Point changes in a nanobody modelled against 3-hydroxyacyl-ACP dehydratase

The target was 3-hydroxyacyl-ACP dehydratase from a Bacteroidota bacterium: MKRISNPKINNEKMLIKGFYKIQKIRSHDSRISASIRLNPDHEVYKGHFPGQPVVPGVIQLQIVKEILEESLGQELHMGKVSSAKYLKIITPEKSGKLQITIDYQKTDEDAYKVNAIIGSGETIFTKVKMILK

Starting nanobody, numbered sequentially along the chain: QVQLQESGGGLVQAGGSLRLSCAKSGRDIVVRYMGWFRQAPGKEREFVAAIRLLRGETNYADSVKGRFTILRDKGMNTAYLQMNSLEPEDTAVYYCAAAQVGLESEGDVDFWGQGTQVTVSS

Predicted starting complex, target first:
């Protein structure tokens, strides 16, 4: 059995660069709907996992954050992750196009309460509740 | 539906400066890039400059580097093109452009402005 270790990473931006492309993003009444396409050839998959590409959970959270940032026009920082439910594994071959729904509320402290769903068609892969500020 | 409205065009002497503005309006579609193209008489429309609204990364055509600067406001609703050291070959109709995915060529553009004339006299 061959194990390829993950690269040592100091910055989430290095992991996410070239990982996906936003195909469409819409915003209406504090709900964001986005479609993205994963890059199945991204170097992260060489280490996560050799012969079995899987989208890392931390990257899923980063994608949700980046979509909200694009929609609001402001950079945000990861705060508390209240819940992250990874219901099904996301593989770029079978699930190369994803739909992300974000419902958010601005709090009194200039933070955002975020509920997000990552899916494809009828399938739900991930449900996230977190604070971004 | 996104709408783009340019302003700031006009007549200027060679070596002079102009600032173009483009205001976007509309709802539901998140524009991520704004930029400028230009079309001189008898020529194809060409890329001039683009900016990513969130982080402010810019890209310029080689012919305008060092002379033109693209800027955006903090509200992500207006892009500006500061044009310095203008030359007669900069004479063109300048079109504001907006895009969701990227903005490097005409094929990337999701929404166009109506255009504003810039004329540089010698």
């Amino acid at each position: 059995m061959k194990r390829i270790s993950n690269p040592k990473i100091n910055n989430e931006k290095m992991l996410i660069k070239g990982f996906y492309k936003i195909q469409k993003i819409r915003s209406h009444d504090s709900r964001i709907s986005a479609s993205i396409r994963l890059n199945p050839d991204h170097e992260v998959y060489k280490g996560h996992f050799p012969g079995q590409p899987v989208v890392p959970g931390v990257i899923q959270l980063q994608i949700v954050k980046e979509i909200l940032e694009e929609s609001l026009g402001q950079e945000l920082h990861m705060g508390k992750v209240s819940s992250a439910k990874y219901l099904k594994i996301i593989t770029p071959e079978k699930s190369g196009k994803l739909q992300i729904t974000i419902d958010y509320q601005k709090t009194d402290e200039d933070a955002y309460k975020v509920n997000a769903i990552i899916g494809s068609g009828e399938t739900i892969f991930t449900k996230v509740k977190m604070i971004l500020k | 539906q996104v709408q783009l409205q340019e302003s700031g065009g006009g007549l200027v002497q060679a070596g002079g400066s102009l600032r173009l503005s483009c205001a976007k309006s509309g709802r539901d579609i998140v524009v991520r890039y704004m930029g400028w193209f230009r079309q001189a008489p008898g020529k194809e429309r060409e890329f001039v400059a683009a900016i990513r609204l969130l982080r402010g990364e810019t890209n310029y055509a080689d012919s305008v580097k060092g002379r033109f600067t693209i800027l955006r406001d903090k509200g992500m609703n207006t892009a500006y093109l500061q044009m310095n050291s203008l030359e007669p070959e900069d004479t063109a109709v300048y079109y504001c452009a907006a895009a969701q995915v990227g903005l490097e060529s005409e094929g990337d553009v999701d929404f166009w402005g109506q255009g504003t004339q810039v004329t540089v006299s010698s």

Nothing was measured in the lab; all structures and effects on binding were predicted by a model.

1. With R32->E in the binder's CDR1, the complex was predicted to be far less stable than with the starting design, which served as the initial reference. R32 had lain against target I22 and E70 and formed a salt bridge with E70. The mutant could not be placed reliably on the target, probably because the change turned an attraction into a repulsion between two carboxylates. R32 stayed.

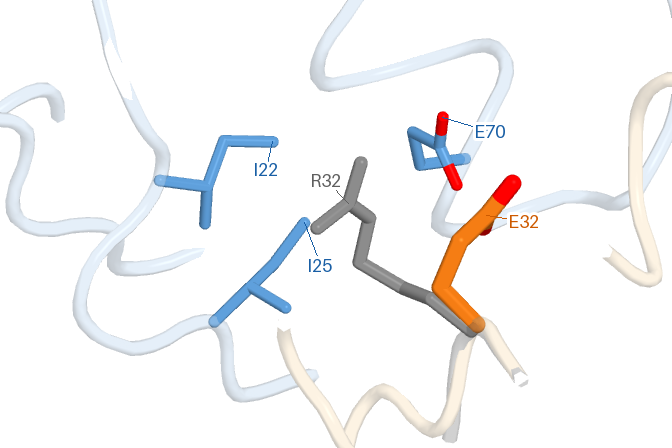
R32->E laid onto the reference pose, with the old side chain gray, the new one orange, and target I22, I25 and E70 blue. Dashes in these pictures mark polar contacts in a single prediction; the text counts only contacts that most of the models share.

2. For predicted binding, R32->K was severely detrimental, and no trustworthy binding mode emerged. Lysine preserved the positive charge facing target E70, so charge alone was apparently insufficient. Arginine's longer reach and flat guanidinium group may have let it pair with E70 while also covering target I22. The reference was unchanged.

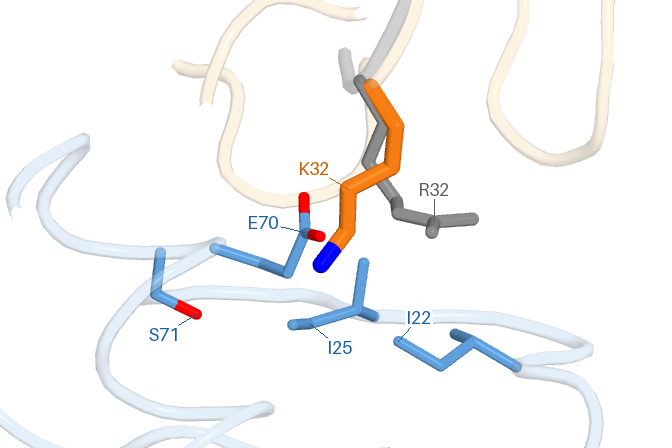
R32->K on the reference pose, beside target I22, I25, E70 and S71.

3. According to the prediction, the L54->F mutant bound better than the reference. In CDR2, leucine had rested against target E69, E70, G73 and Q74, where a helix runs into a loop. Phenylalanine kept those contacts and also reached E75, suggesting that a broad ring covered this surface more fully. The gain came even though binder V30 lost contact with target S71 and binder Q100 lost its hydrogen bond to the backbone of target I25. This mutant became the reference.

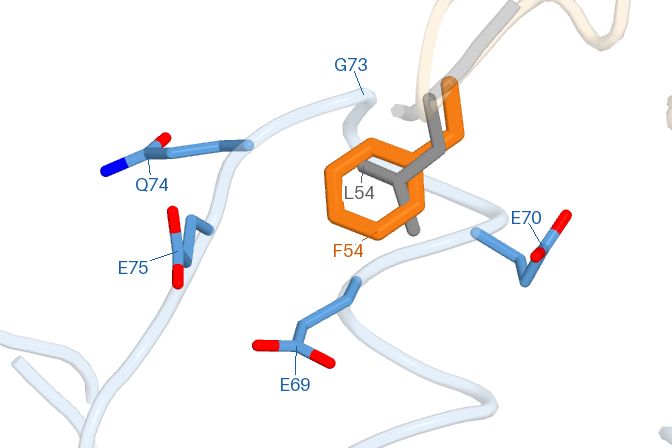
L54->F with target E69, E70, G73, Q74 and E75.

4. In the D28->E mutant, the binder's modelled hold on the target was essentially unchanged. This CDR1 residue kept its backbone hydrogen bond with target S27, but exchanged a hydrogen bond to target H28 for a salt bridge with target R26. The longer acid seemed to have traded one polar contact for another of similar value, and D28 was retained.

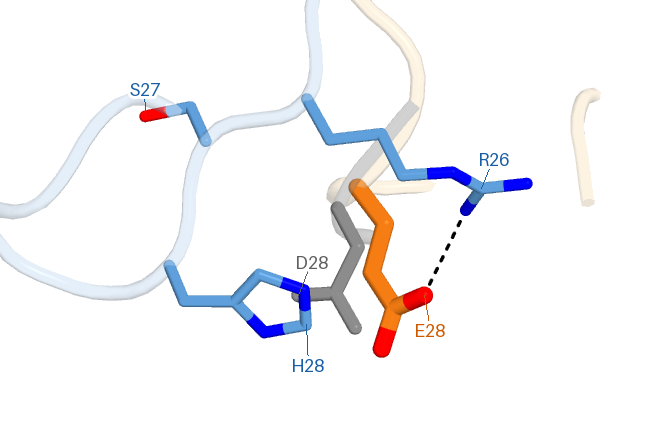
D28->E with target R26, S27 and H28.

5. The interaction made by the R55->Y mutant was predicted to gain strength over the reference. The CDR2 arginine had formed salt bridges with target E69 and E75, whereas tyrosine leaned on target K13 and L15, and the binder shifted position. Binder V30 regained contact with target S71, while the backbone hydrogen bonds from binder D28 and V30 to target S27 and I25 disappeared. Ring packing may have outweighed salt bridges that had to compete with water, although the shift made the cause hard to isolate. Y55 was carried forward alongside F54.

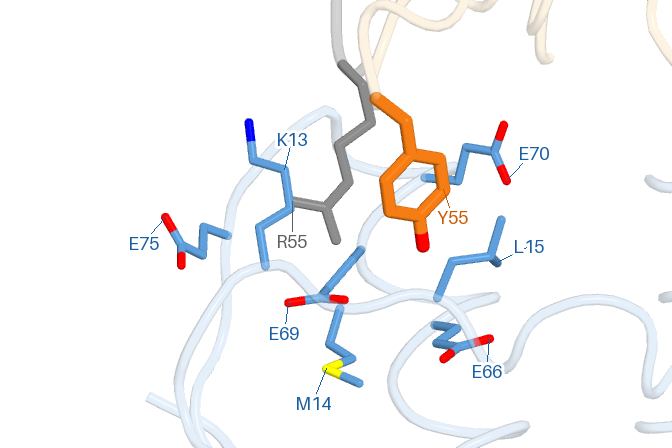
R55->Y with target K13, M14, L15, E66, E69, E70 and E75.

6. Once the binder acquired V30->Y, the computed complex was much less stable. The CDR1 valine had nestled against target I25 and S71, between a strand and a helix. The model found no convincing placement for the mutant, plausibly because a site suited to a small branched side chain had no room for a phenol ring. V30 was kept.

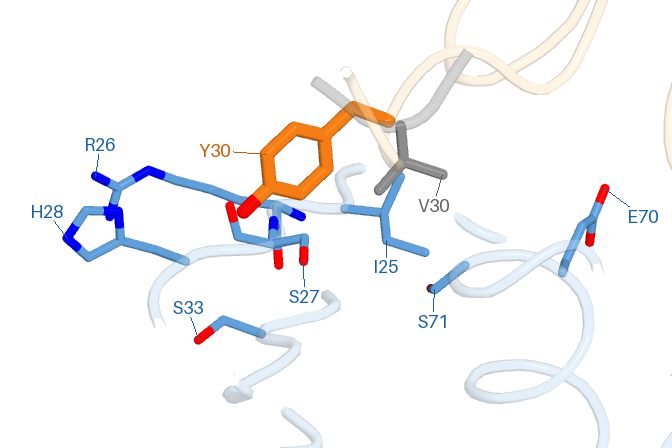
V30->Y overlaid on the reference pose, near target I25, R26, S27, H28 and S71.

7. For binding in the model, Y55->I was strongly detrimental. Tyrosine had contacted target K13 and L15, but with isoleucine the binder's position became uncertain. Hydrophobicity alone therefore seemed inadequate here: a shorter, beta-branched side chain probably could not reproduce the reach or flat face of the ring. The reference kept Y55.

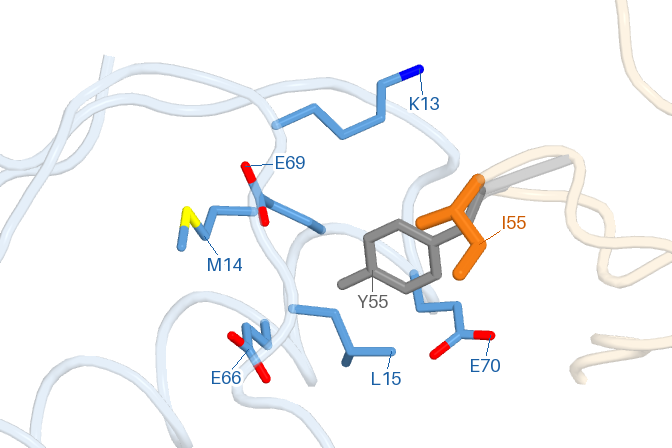
Y55->I on the reference pose, among target K13, M14, L15, E66, E69 and E70.

8. The F54->S mutant was predicted to bind far worse than the reference. In the shifted arrangement, F54 had touched target K13 as well as E69, E70, G73, Q74 and E75. The serine version gave no dependable complex to inspect, but its small polar side chain would presumably have left most of that patch uncovered. The change was dropped.

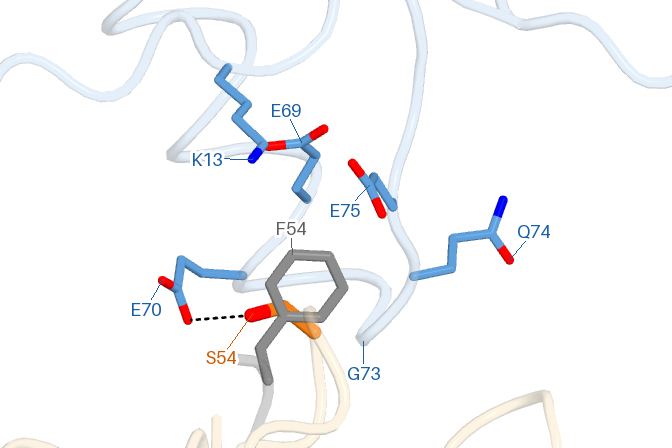
F54->S with target K13, E69, E70, G73, Q74 and E75.

9. In the R32->H mutant, the binder's predicted grip was much weaker, and its orientation on the target was unresolved. Histidine is shorter than arginine and mostly uncharged near neutral pH, so it probably could neither maintain the salt bridge with target E70 nor lie against target I22 in the same way. Arginine remained in place.

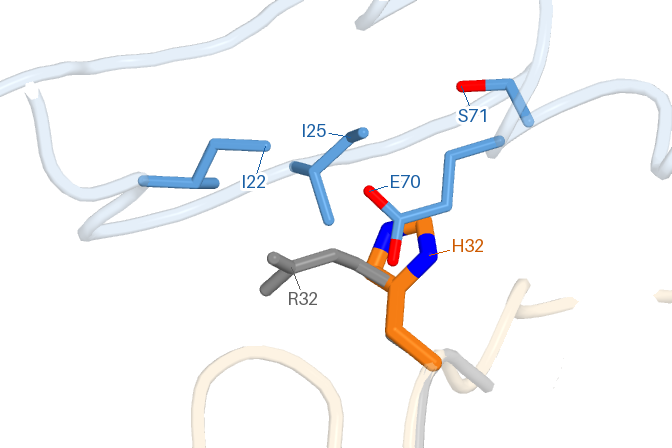
R32->H laid onto the reference pose, with target I22, I25, E70 and S71.

10. The modelled interaction of the R32->Y mutant lost a great deal of strength against the reference. Tyrosine offered bulk that might have covered target I22, but no positive charge for target E70, and no reliable arrangement was found. Together with the glutamate, lysine and histidine results, this suggested that the site needed both the charge and the shape of arginine. The reference stood.

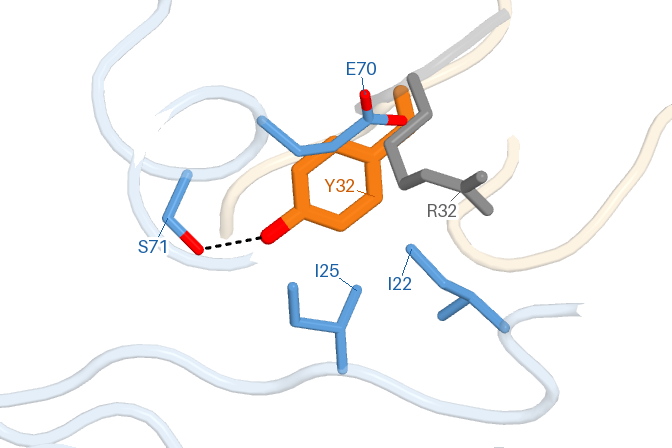
R32->Y with target I22, I25, E70 and S71.

11. With Q100->E in CDR3, the complex was expected to be far less stable. Both glutamine and glutamate only grazed target I25, so the local contacts did not explain the size of the loss. Elsewhere, binder V30 came away from target S71, and binder framework residue M76 from target G73. The added charge may have disturbed how the binder sat, but that was only a guess. Q100 was retained.

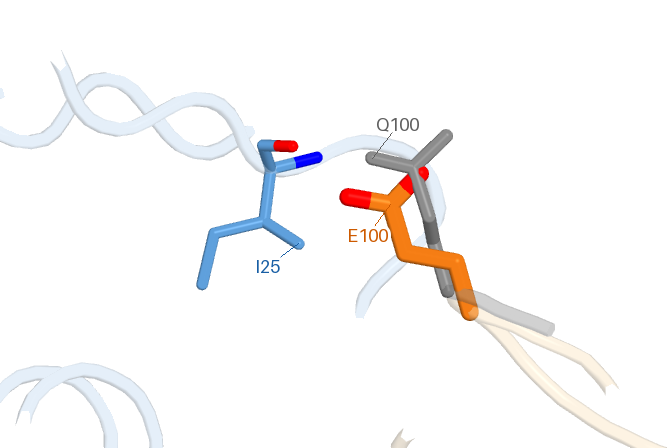
Q100->E beside target I25.

12. For computed binding to the target, R52->S was highly detrimental. This CDR2 arginine had formed a salt bridge with target E70, the same acid engaged by binder R32. Serine had neither the length nor the charge to replace it, and the model could not settle on a placement. E70 appeared to anchor both arginines, with R32 unable to compensate alone. R52 stayed.

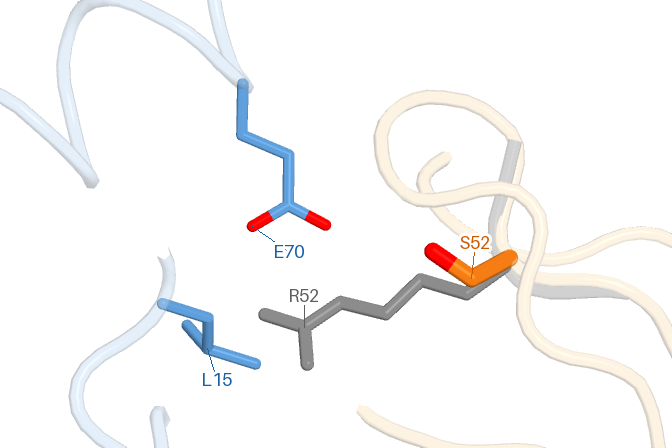
R52->S overlaid on the reference pose, near target L15 and E70.

13. According to the model, the V101->D mutant bound about as well as the reference. The CDR3 valine had touched target Q23, while aspartate lay against target K21 and formed a salt bridge with it. Binder D28 and V30 recovered their backbone hydrogen bonds with target S27 and I25, and binder R32 gained one to the backbone of target I22. These additions brought no clear benefit, perhaps because stripping water from the carboxylate offset them. The change was not carried forward.

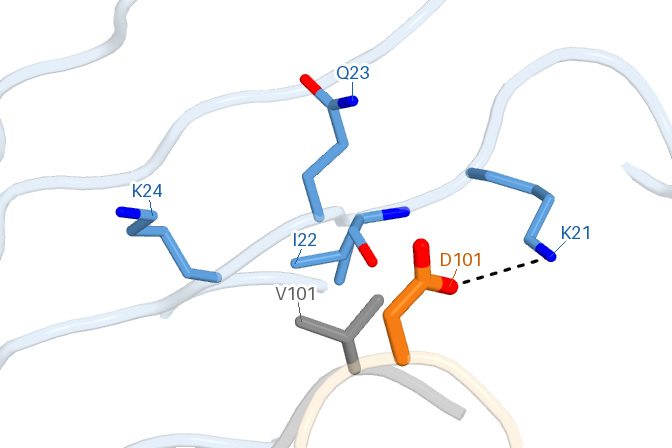
V101->D with target K21, I22, Q23 and K24.

14. In the F54->P mutant, the binder's hold was predicted to be far weaker, with no credible bound arrangement. Proline removed the aromatic ring that had spanned target K13 and the patch from E69 to E75. It also restricts the backbone and lacks an amide hydrogen, so distortion of CDR2 may have added to the loss of packing. F54 was kept.

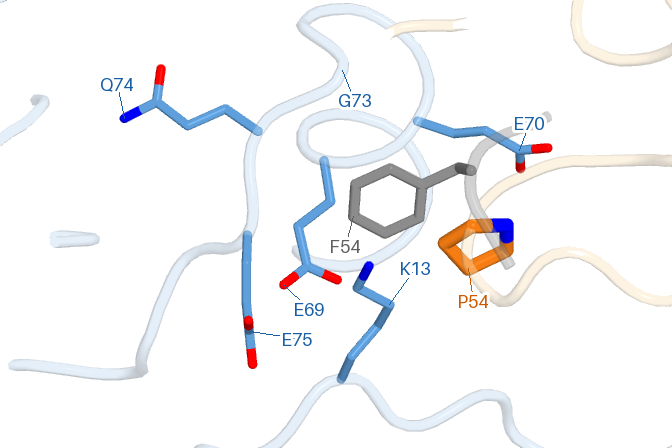
F54->P on the reference pose, facing target K13, E69, E70, G73, Q74 and E75.

15. The interaction made by the V101->A mutant gained greatly in predicted strength over the reference. Alanine still touched target Q23, and the backbone hydrogen bonds of binder D28 with target S27 and binder V30 with target I25 returned. A smaller side chain may have let the binder sit closer to the target strand. Aspartate had restored the same bonds without a gain, so alanine's advantage possibly lay in doing so without bringing a charge into the interface. This mutant became the reference.

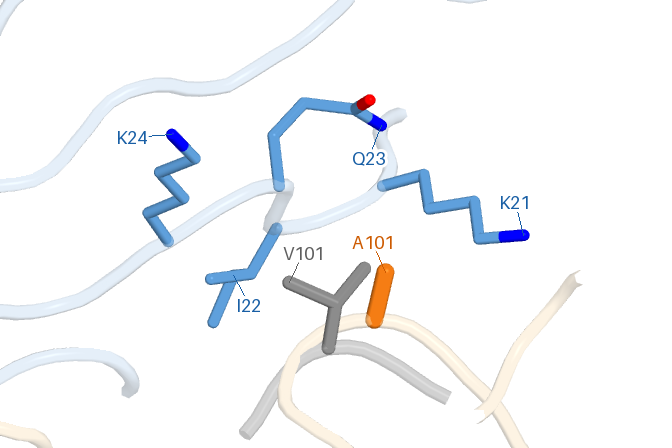
V101->A with target K21, I22, Q23 and K24.

16. When this reference acquired F54->L, the modelled complex became much less stable. The original leucine still met target E69, E70, G73 and Q74 but fell short of E75. Binder Y55 moved from target E70 to E75, binder R32 lost contact with target I25, and binder A101 left target Q23. The phenyl ring thus seemed to support the seating of all three CDRs as well as its own patch. The reversion was discarded.

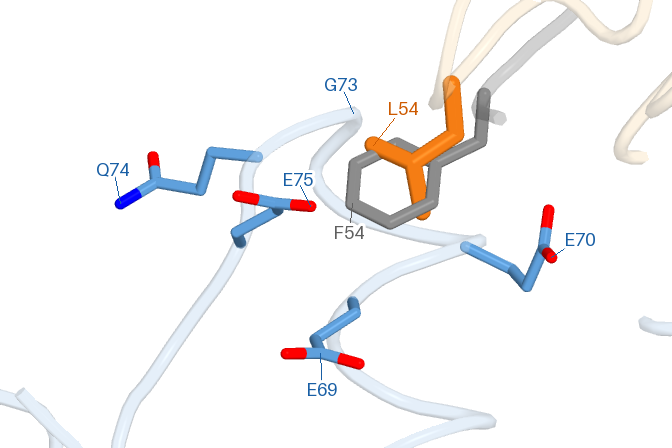
F54->L with target E69, E70, G73, Q74 and E75.

17. For predicted binding, F54->V was very detrimental. Valine reached only target E69, E70 and G73, giving up Q74 and E75. As with leucine, binder R32, Y55 and A101 lost their respective contacts with target I25, E70 and Q23. Y55 picked up packing against target E75 and a hydrogen bond to target E69, but these apparently could not make up for the missing ring. The reference kept F54.

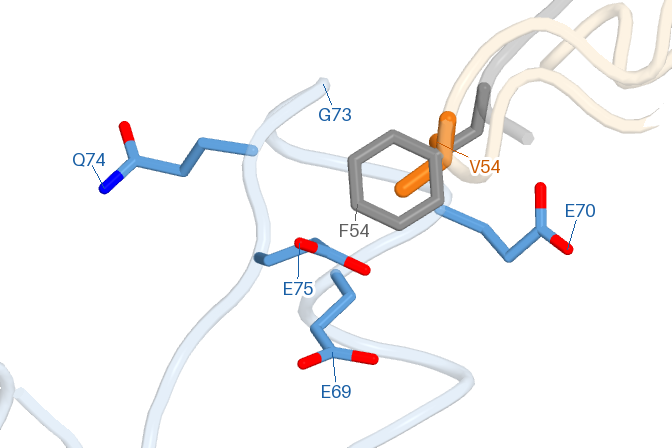
F54->V with target E69, E70, G73, Q74 and E75.

The best design overall carried L54->F/R55->Y/V101->A. It was predicted to bind far better than the starting nanobody, and its interface was modelled with confidence.

Final sequence: QVQLQESGGGLVQAGGSLRLSCAKSGRDIVVRYMGWFRQAPGKEREFVAAIRLFYGETNYADSVKGRFTILRDKGMNTAYLQMNSLEPEDTAVYYCAAAQAGLESEGDVDFWGQGTQVTVSS

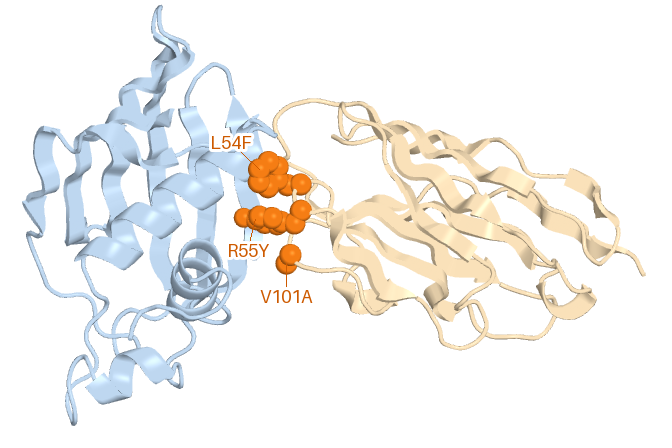
The whole final complex, with the target pale blue, the binder pale orange and the side chains changed by L54->F/R55->Y/V101->A as orange spheres.

Taken together, the predictions favored a binder that held target E70 with two arginines, R32 and R52. In the final model, R32 also lay against target I22 and I25 and hydrogen-bonded to the I22 backbone. They also favored two aromatic residues in CDR2: phenylalanine at 54 to cover target E69, E70 and the G73 to E75 loop, and tyrosine at 55, which ended up against E70 although its partners varied between models.

Along the target strand, the predictions favored compact side chains, with binder V30 against target I25 and S71 and binder A101 against target Q23, together with backbone pairing between CDR1 and target I25 and S27. Either acid served at binder position 28, while neutral glutamine was preferred to glutamate at 100. The changes to avoid were replacing either arginine (even with lysine at 32), removing the ring at 54 or 55, putting a bulky ring at 30, and adding a negative charge at 100. A new salt bridge alone was no guarantee of better predicted binding.